# Reading a Minibinder Interface, Side Chain by Side Chain

A glutamate stands out among methionine, leucine and alanines on a helix of our target, a Pseudomonas phage tail assembly chaperone-like domain-containing protein. A 63-residue minibinder faces this helix and the neighboring strands with its own first and third helices.

Target sequence: MAIFYHLPSRSFLDTAIYSAKSIPTDAVEITRAEQMLLLAGEARGQDIAIGDNGRPALVDPAPDPGAIANQERWWRDEELERVKWLRERHRDELELGISLSLTTAQYSELLAYMQQLRDWPQSANFPDTAHRPVEPSWIAEQEDV

Starting binder: MSERERRHHAKFLAFLLRLNKDDEEIRRKIPRLSLEDAKTVVITYAETGDLDIVKAVIREFVQ

This is the structural model for those sequences.
């Protein structure tokens, strides 16, 4: 009795059940121990691929593109919320006629960053994290404790 | 359920049916396992190697 793995059909084939003539020529003979490891890996969410040595091996599945996009929308929403207090403080200071905490240039950079964040999901490079809007460097110096 | 998930479900059930080829009680329960329960049973056997534990888990999942 022999067990095979056939990647194109993603099937385990057992010669105790199927005729040996029914086994595709591109199926790879495996042991029962190998079958158990592969099945358990699939049960844990891994996929089976043919490794460099021509034998079946476990690999992690590719990330879901929809999940990546959702993670980037979540990041964008959190970033907007994180910096929103700076805009609100500036607006309050203007209305009260008191000393402004941000310079005119800093306030303009903040508004541009917030607009870049709002536009991020429509960007051509979305959802590539390497192309995220870049915050003005002075924001990290602004702590509202 | 996705085609990938249907394939996995079928593989897990087929394996469990072969593992329990001589047990009609357990064999009647196996087709009633959900995908998530079948995954748990497969992992349990992979970790324990103990068919009595596998049968106990199947009975717990399926009345």
């Amino acid at each position: 009795m022999a067990i095979f793995y056939h990647l194109p059909s993603r099937s385990f084939l057992d010669t105790a059940i199927y005729s040996a003539k029914s086994i595709p020529t591109d199926a790879v003979e495996i042991t029962r121990a190998e079958q158990m490891l592969l099945l358990a890996g699939e049960a844990r969410g891994q996929d089976i691929a043919i490794g460099d040595n021509g034998r079946p091996a476990l690999v992690d599945p590719a990330p879901d593109p929809g999940a990546i996009a959702n993670q980037e929308r979540w990041w964008r929403d959190e970033e907007l919320e994180r910096v929103k207090w700076l805009r609100e403080r500036h607006r309050d200071e203007l209305e009260l006629g008191i000393s402004l905490s941000l310079t005119t240039a800093q306030y303009s950079e903040l508004l541009a960053y917030m607009q870049q964040l709002r536009d991020w999901p429509q960007s051509a490079n979305f959802p590539d994290t390497a192309h995220r809007p870049v915050e003005p460097s002075w924001i990290a110096e602004q702590e509202d404790v | 359920m996705s085609e990938r998930e249907r394939r996995h479900h079928a593989k897990f059930l087929a394996f469990l049916l072969r593992l329990n080829k001589d047990d009609e009680e357990i064999r009647r329960k196996i087709p009633r396992l959900s995908l998530e329960d079948a995954k748990t049973v497969v992992i349990t056997y992979a970790e324990t190697g103990d068919l009595d534990i596998v049968k106990a888990v199947i009975r717990e999942f399926v009345q």

Every structure and binding effect here is computed; none has been measured. Each mutant carries replacements in the incumbent, the best binder so far, and is compared with it.

## 1. F12Y and I43V

Binder F12, on helix 1, rests against target L39, E42 and A43; binder I43, on helix 3, meets target A43 and R44. Is F12Y with I43V bad news for binding?

Yes, predicted binding suffers badly, and no reliable pose emerges. The added hydroxyl may crowd a snug site, but either replacement could be responsible.

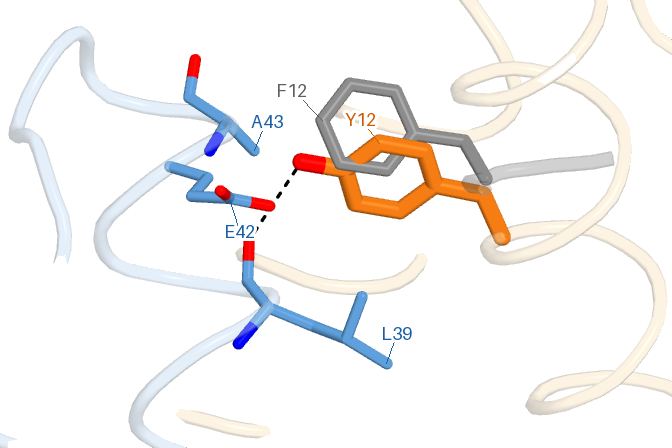
F12Y, with the old side chain gray, the new one orange, and target L39, E42 and A43 blue. Only one of the repeated predictions is pictured each time, with dashes for its possible hydrogen bonds; the text counts only contacts that most of the models share.

## 2. K11R

Binder K11, on helix 1, hydrogen-bonds to the target's R10 backbone, touches its F12 and forms a salt bridge with its E42. Should K11R bind worse than the incumbent?

Yes, it is predicted to. Arginine keeps those contacts and adds target L39, while binder F15 gains target Q35, so the contacts leave the decline unexplained.

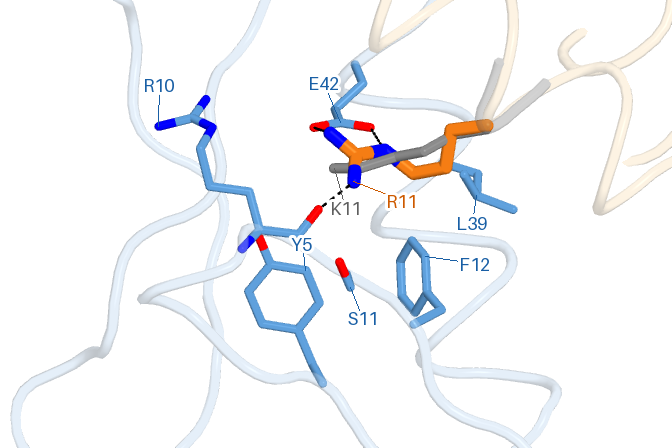
K11R beside target R10, F12, L39 and E42.

## 3. A46G

Binder A46, on helix 3, sits against target M36. Is it true that A46G would impair recognition?

True, modelled recognition is impaired. Glycine scarcely reaches M36. Losing the methyl group probably costs nonpolar contact and may loosen the helix.

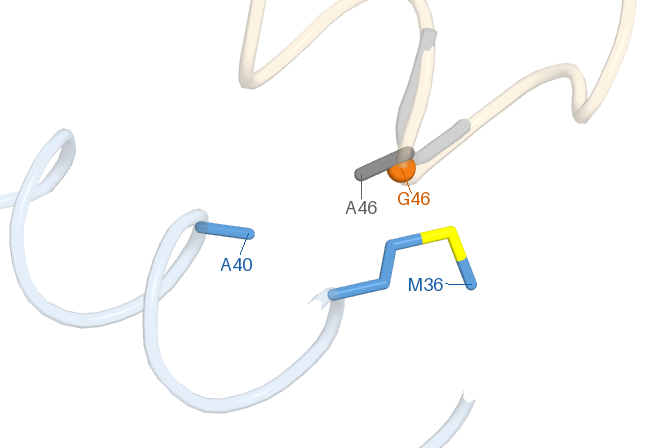
A46G beside target M36 and A40.

## 4. H8F and R18F

On helix 1, binder H8 touches and hydrogen-bonds to target E42. Binder R18 forms a salt bridge with the target's D14, touches its I17 and lies near its positive R32. Do H8F and R18F make the binder less effective?

No, it is predicted to be about equally effective, and the incumbent stays. F8 leans on E42 and F18 on R32, while binder R7 leaves target R10. Reduced repulsion may offset the lost polar bonds.

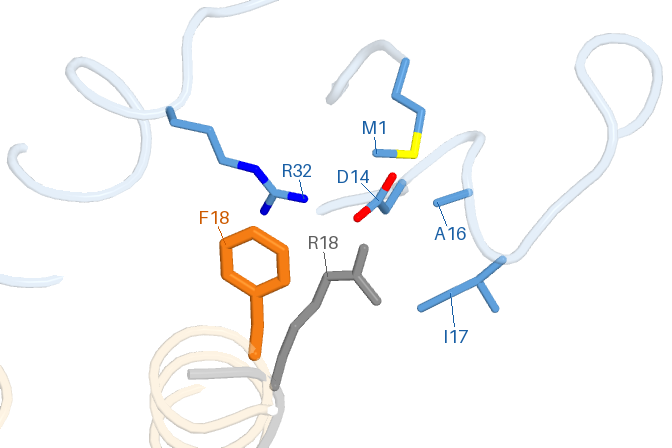
R18F beside target D14, I17 and R32.

## 5. A14P and F15Y

Also on helix 1, binder A14 makes no lasting target contact, while F15 covers target M36 and L39. Does binding improve with A14P and F15Y?

No, the prediction is far worse. Y15 keeps both contacts and adds target Q35, but binder H8 loses target E42. Proline, which disrupts helical hydrogen bonding, is the likelier culprit, though it is not tested alone.

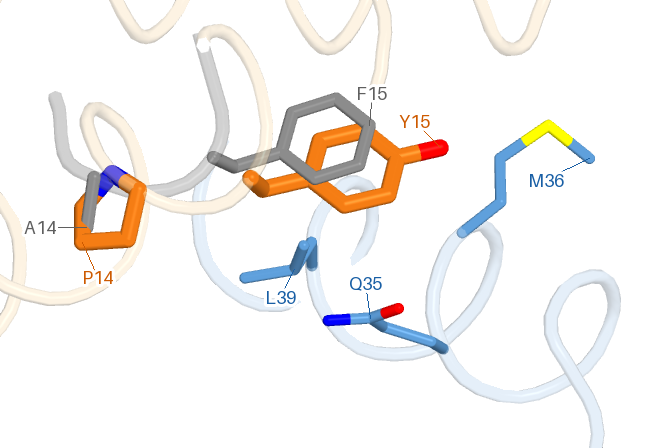
F15Y and A14P with target Q35, M36 and L39.

## 6. H8N

Binder H8 still lies against target E42 and hydrogen-bonds to it. What happens to binding with H8N?

It is predicted to rise, and this mutant becomes the incumbent. N8 touches E42 without the hydrogen bond, while binder R4 gains hydrogen bonds to the backbone of target G45 and Q46. Perhaps the start of helix 1 settles more favorably.

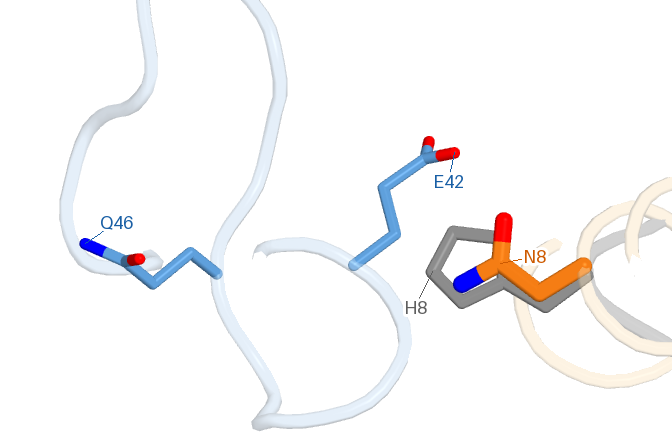
H8N beside target E42 and Q46.

## 7. I43V

Binder I43 spans target A43 and R44. Is I43V on its own bad news?

Yes, computed binding suffers. Valine retains R44 but loses A43, suggesting that isoleucine's extra carbon supplies useful reach.

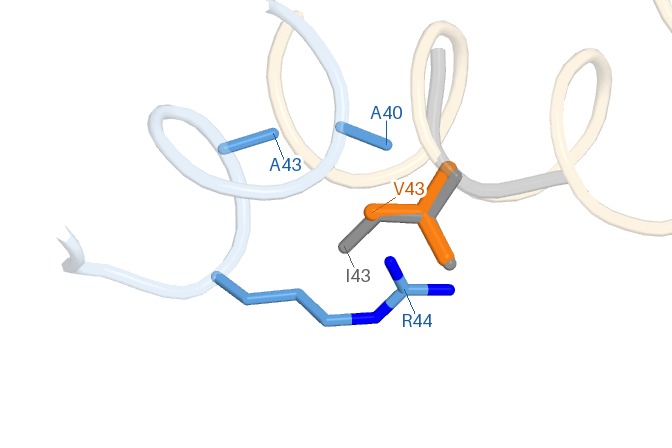
I43V beside target A40, A43 and R44.

## 8. F12W and I43V

Binder F12 nestles against target L39, E42 and A43, and binder I43 against target A43 and R44. Should we expect F12W with I43V to bind worse?

Yes, far worse, and the complex cannot be modelled with confidence. I43V alone does less harm, so the bulky tryptophan probably adds trouble of its own.

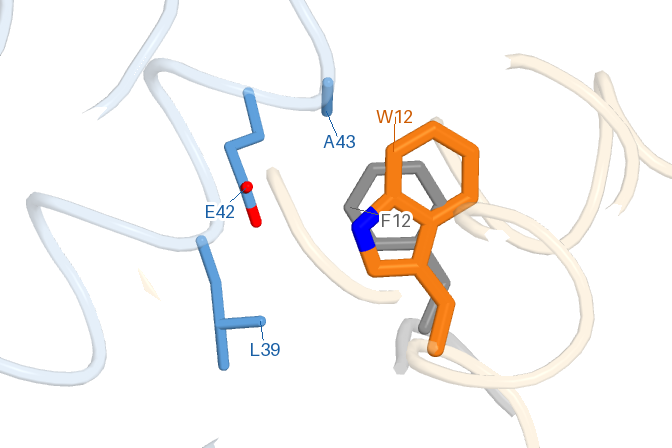
F12W beside target L39, E42 and A43.

## 9. Y45N and E47D

On helix 3, binder Y45 touches target M36, and binder E47 forms a salt bridge with target R44. Y45N with E47D would impair recognition: true or false?

True, predicted recognition falls sharply, leaving no trustworthy pose. Both shorter side chains might fail to reach their partners, but we cannot divide the blame.

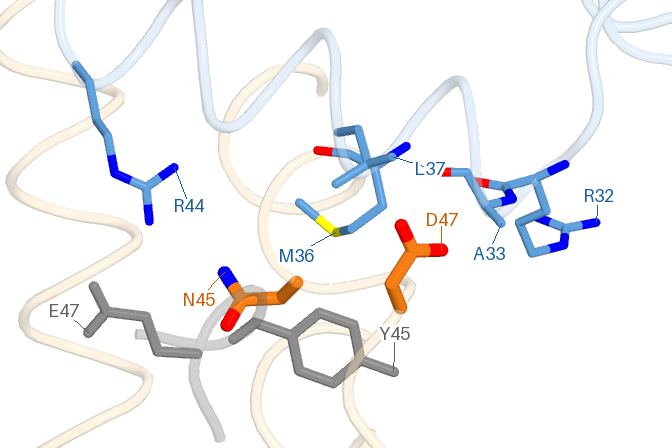
E47D and Y45N laid onto the earlier design's pose, with target M36 and R44.

## 10. K39W

Binder K39, on helix 3, lies against target A43. Does K39W render the binder less effective?

Yes, much less effective by prediction, with no dependable placement on the target. A broad, rigid ring may not fit where flexible lysine does.

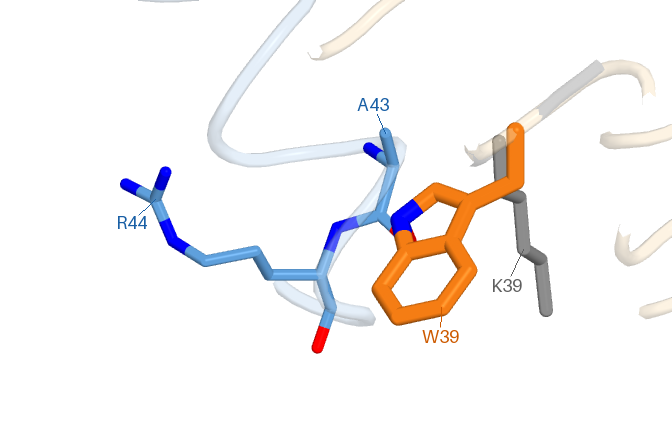
K39W beside target A43 and R44.

## 11. K11N and R18Y

Binder K11 engages the target's R10 backbone, F12 and E42, while binder R18 pairs with target D14 close to target R32. Does the binder do better with K11N and R18Y?

Yes, modelled binding improves, and both are carried forward. N11 keeps the backbone hydrogen bond and the F12 contact, and Y18 rests on R32. Both salt bridges disappear, as do binder R4's hydrogen bonds to the target backbone. Trading repulsion near R32 for aromatic contact may help, though neither replacement is isolated.

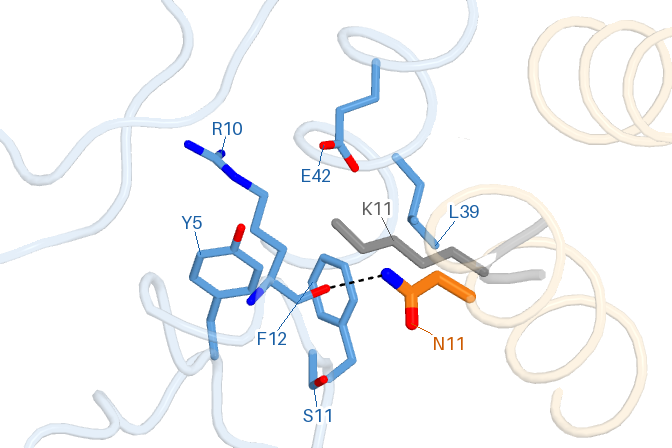
K11N beside target R10, F12 and E42.

## 12. A46V

In this incumbent, binder A46 only grazes target M36, A40 and R44. What becomes of binding with A46V?

It is expected to drop. Valine presses against M36 and A40, but binder V42 loses target A40. The branched side chain may displace its neighbor, or, like glycine, suit a helix less well than alanine.

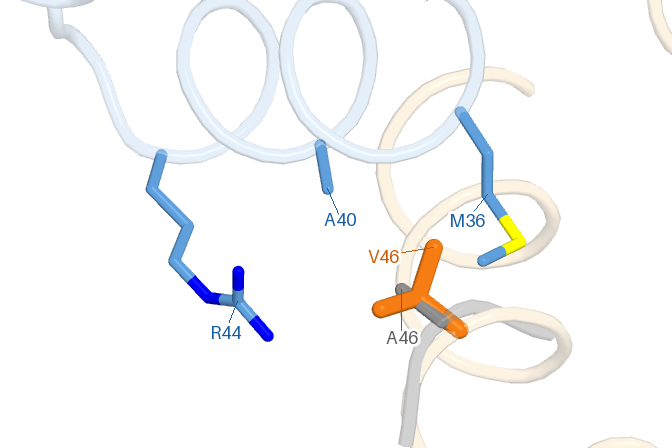
A46V beside target M36, A40 and R44.

## 13. K39E and A46V

Binder K39 touches target A43, and binder A46 brushes target M36, A40 and R44. Does K39E with A46V spell trouble?

Yes, predicted binding suffers greatly. E39 still touches A43, valine repeats its contact changes, and binder N8 gains contact with target E42. The loss exceeds that from A46V alone, so the charge reversal probably adds harm, although no contact shows how.

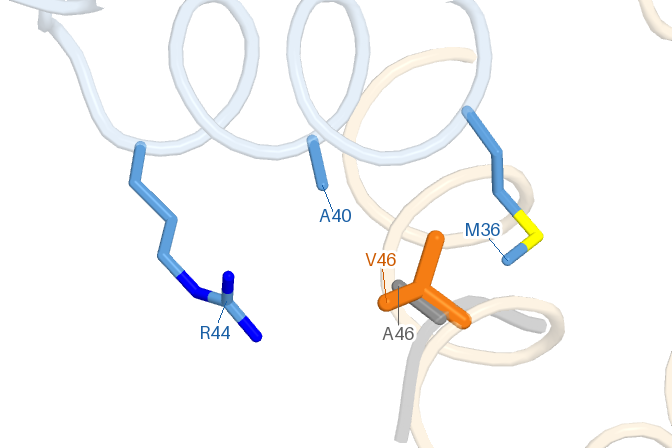
A46V with target M36, A40 and R44.

## 14. N8R and F61L

Binder N8 now hardly reaches target E42, and binder F61, on helix 4, has no persistent target contact. Should N8R with F61L bind worse than the incumbent?

No, it is predicted to bind better, and it takes over. R8 lies against E42, while L61 stays off the interface. Arginine's length and charge may suit the glutamate, but no salt bridge appears, and F61L could contribute through the binder's fold.

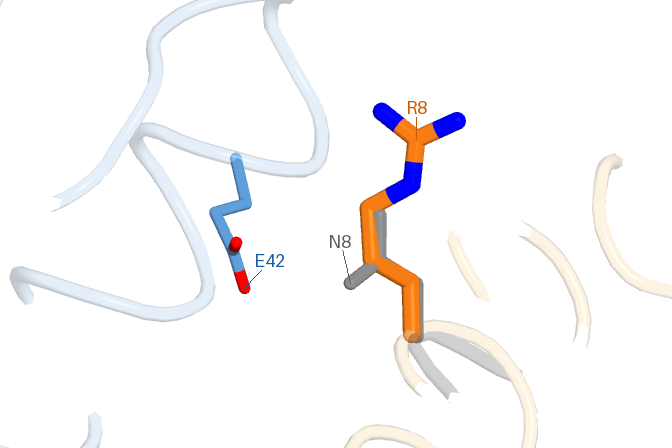
N8R beside target E42.

## 15. Y18W and I43M

Binder Y18 leans on target R32, and binder I43 on target A43 and R44. Is it true that Y18W with I43M would impair recognition?

Not true; computed recognition holds roughly steady, and the incumbent remains. W18 keeps R32 and M43 adds target A40, but binder V42 loses A40 and binder E47 loses its salt bridge to R44. Gains and losses may cancel.

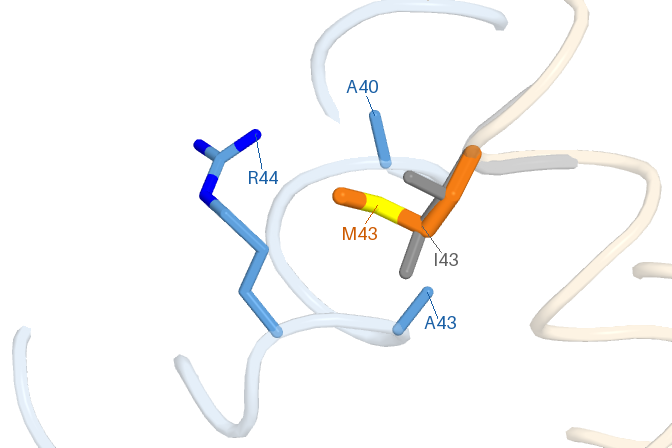
I43M beside target A40, A43 and R44.

## 16. F15Y and Y45F

Binder F15 covers target Q35, M36 and L39, and binder Y45 also meets M36. Do F15Y and Y45F leave the binder less effective?

No, the prediction is about the same, and neither is kept. Both rings hold their contacts, suggesting that they matter more than the hydroxyl. This also strengthens the case against proline in mutant 5.

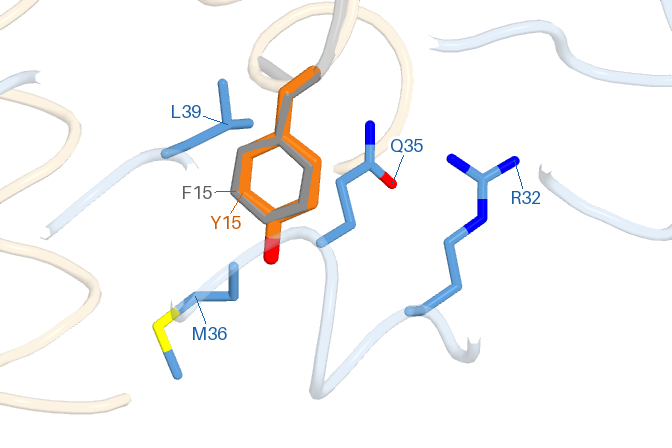
F15Y beside target Q35, M36 and L39.

## What does this target want?

The best design is mutant 14, which differs from the start by H8R, K11N, R18Y and F61L. It is predicted to bind far better than the start, with a confidently modelled interface.

Final binder: MSERERRRHANFLAFLLYLNKDDEEIRRKIPRLSLEDAKTVVITYAETGDLDIVKAVIRELVQ

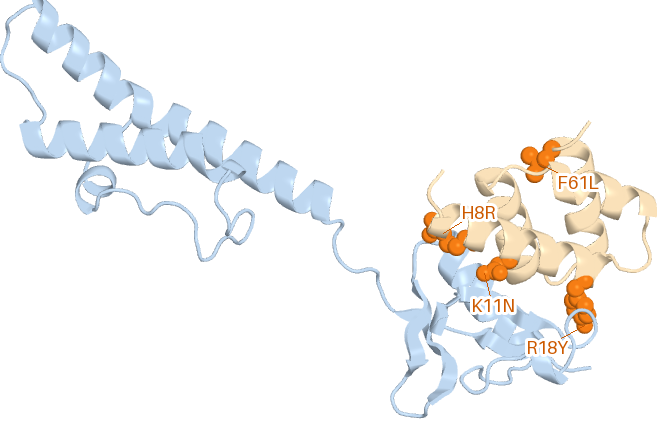
The final complex, with the target pale blue, the binder pale orange, and side chains that differ from the start as orange spheres.

The predictions favor nonpolar coverage of the target helix from M36 to R44. On the binder, that means phenylalanine at 12, aromatic rings at 15 and 45, the existing valine at 42, isoleucine's reach at 43 and alanine at 46. Binder K39 and E47 are best retained, the latter pairing with target R44.

Along binder helix 1, they favor arginine at 8 against target E42, asparagine at 11 bonding to the target R10 backbone, and tyrosine at 18 on target R32. Each arrives with a second replacement, so individual credit remains uncertain.

They disfavor arginine at binder position 11, tryptophan at 39, valine at 43, and glycine or valine at 46. Paired replacements also warn against larger rings at 12, proline at 14, glutamate at 39, and shortening 45 and 47 together. Extra contacts alone do not guarantee better predicted binding.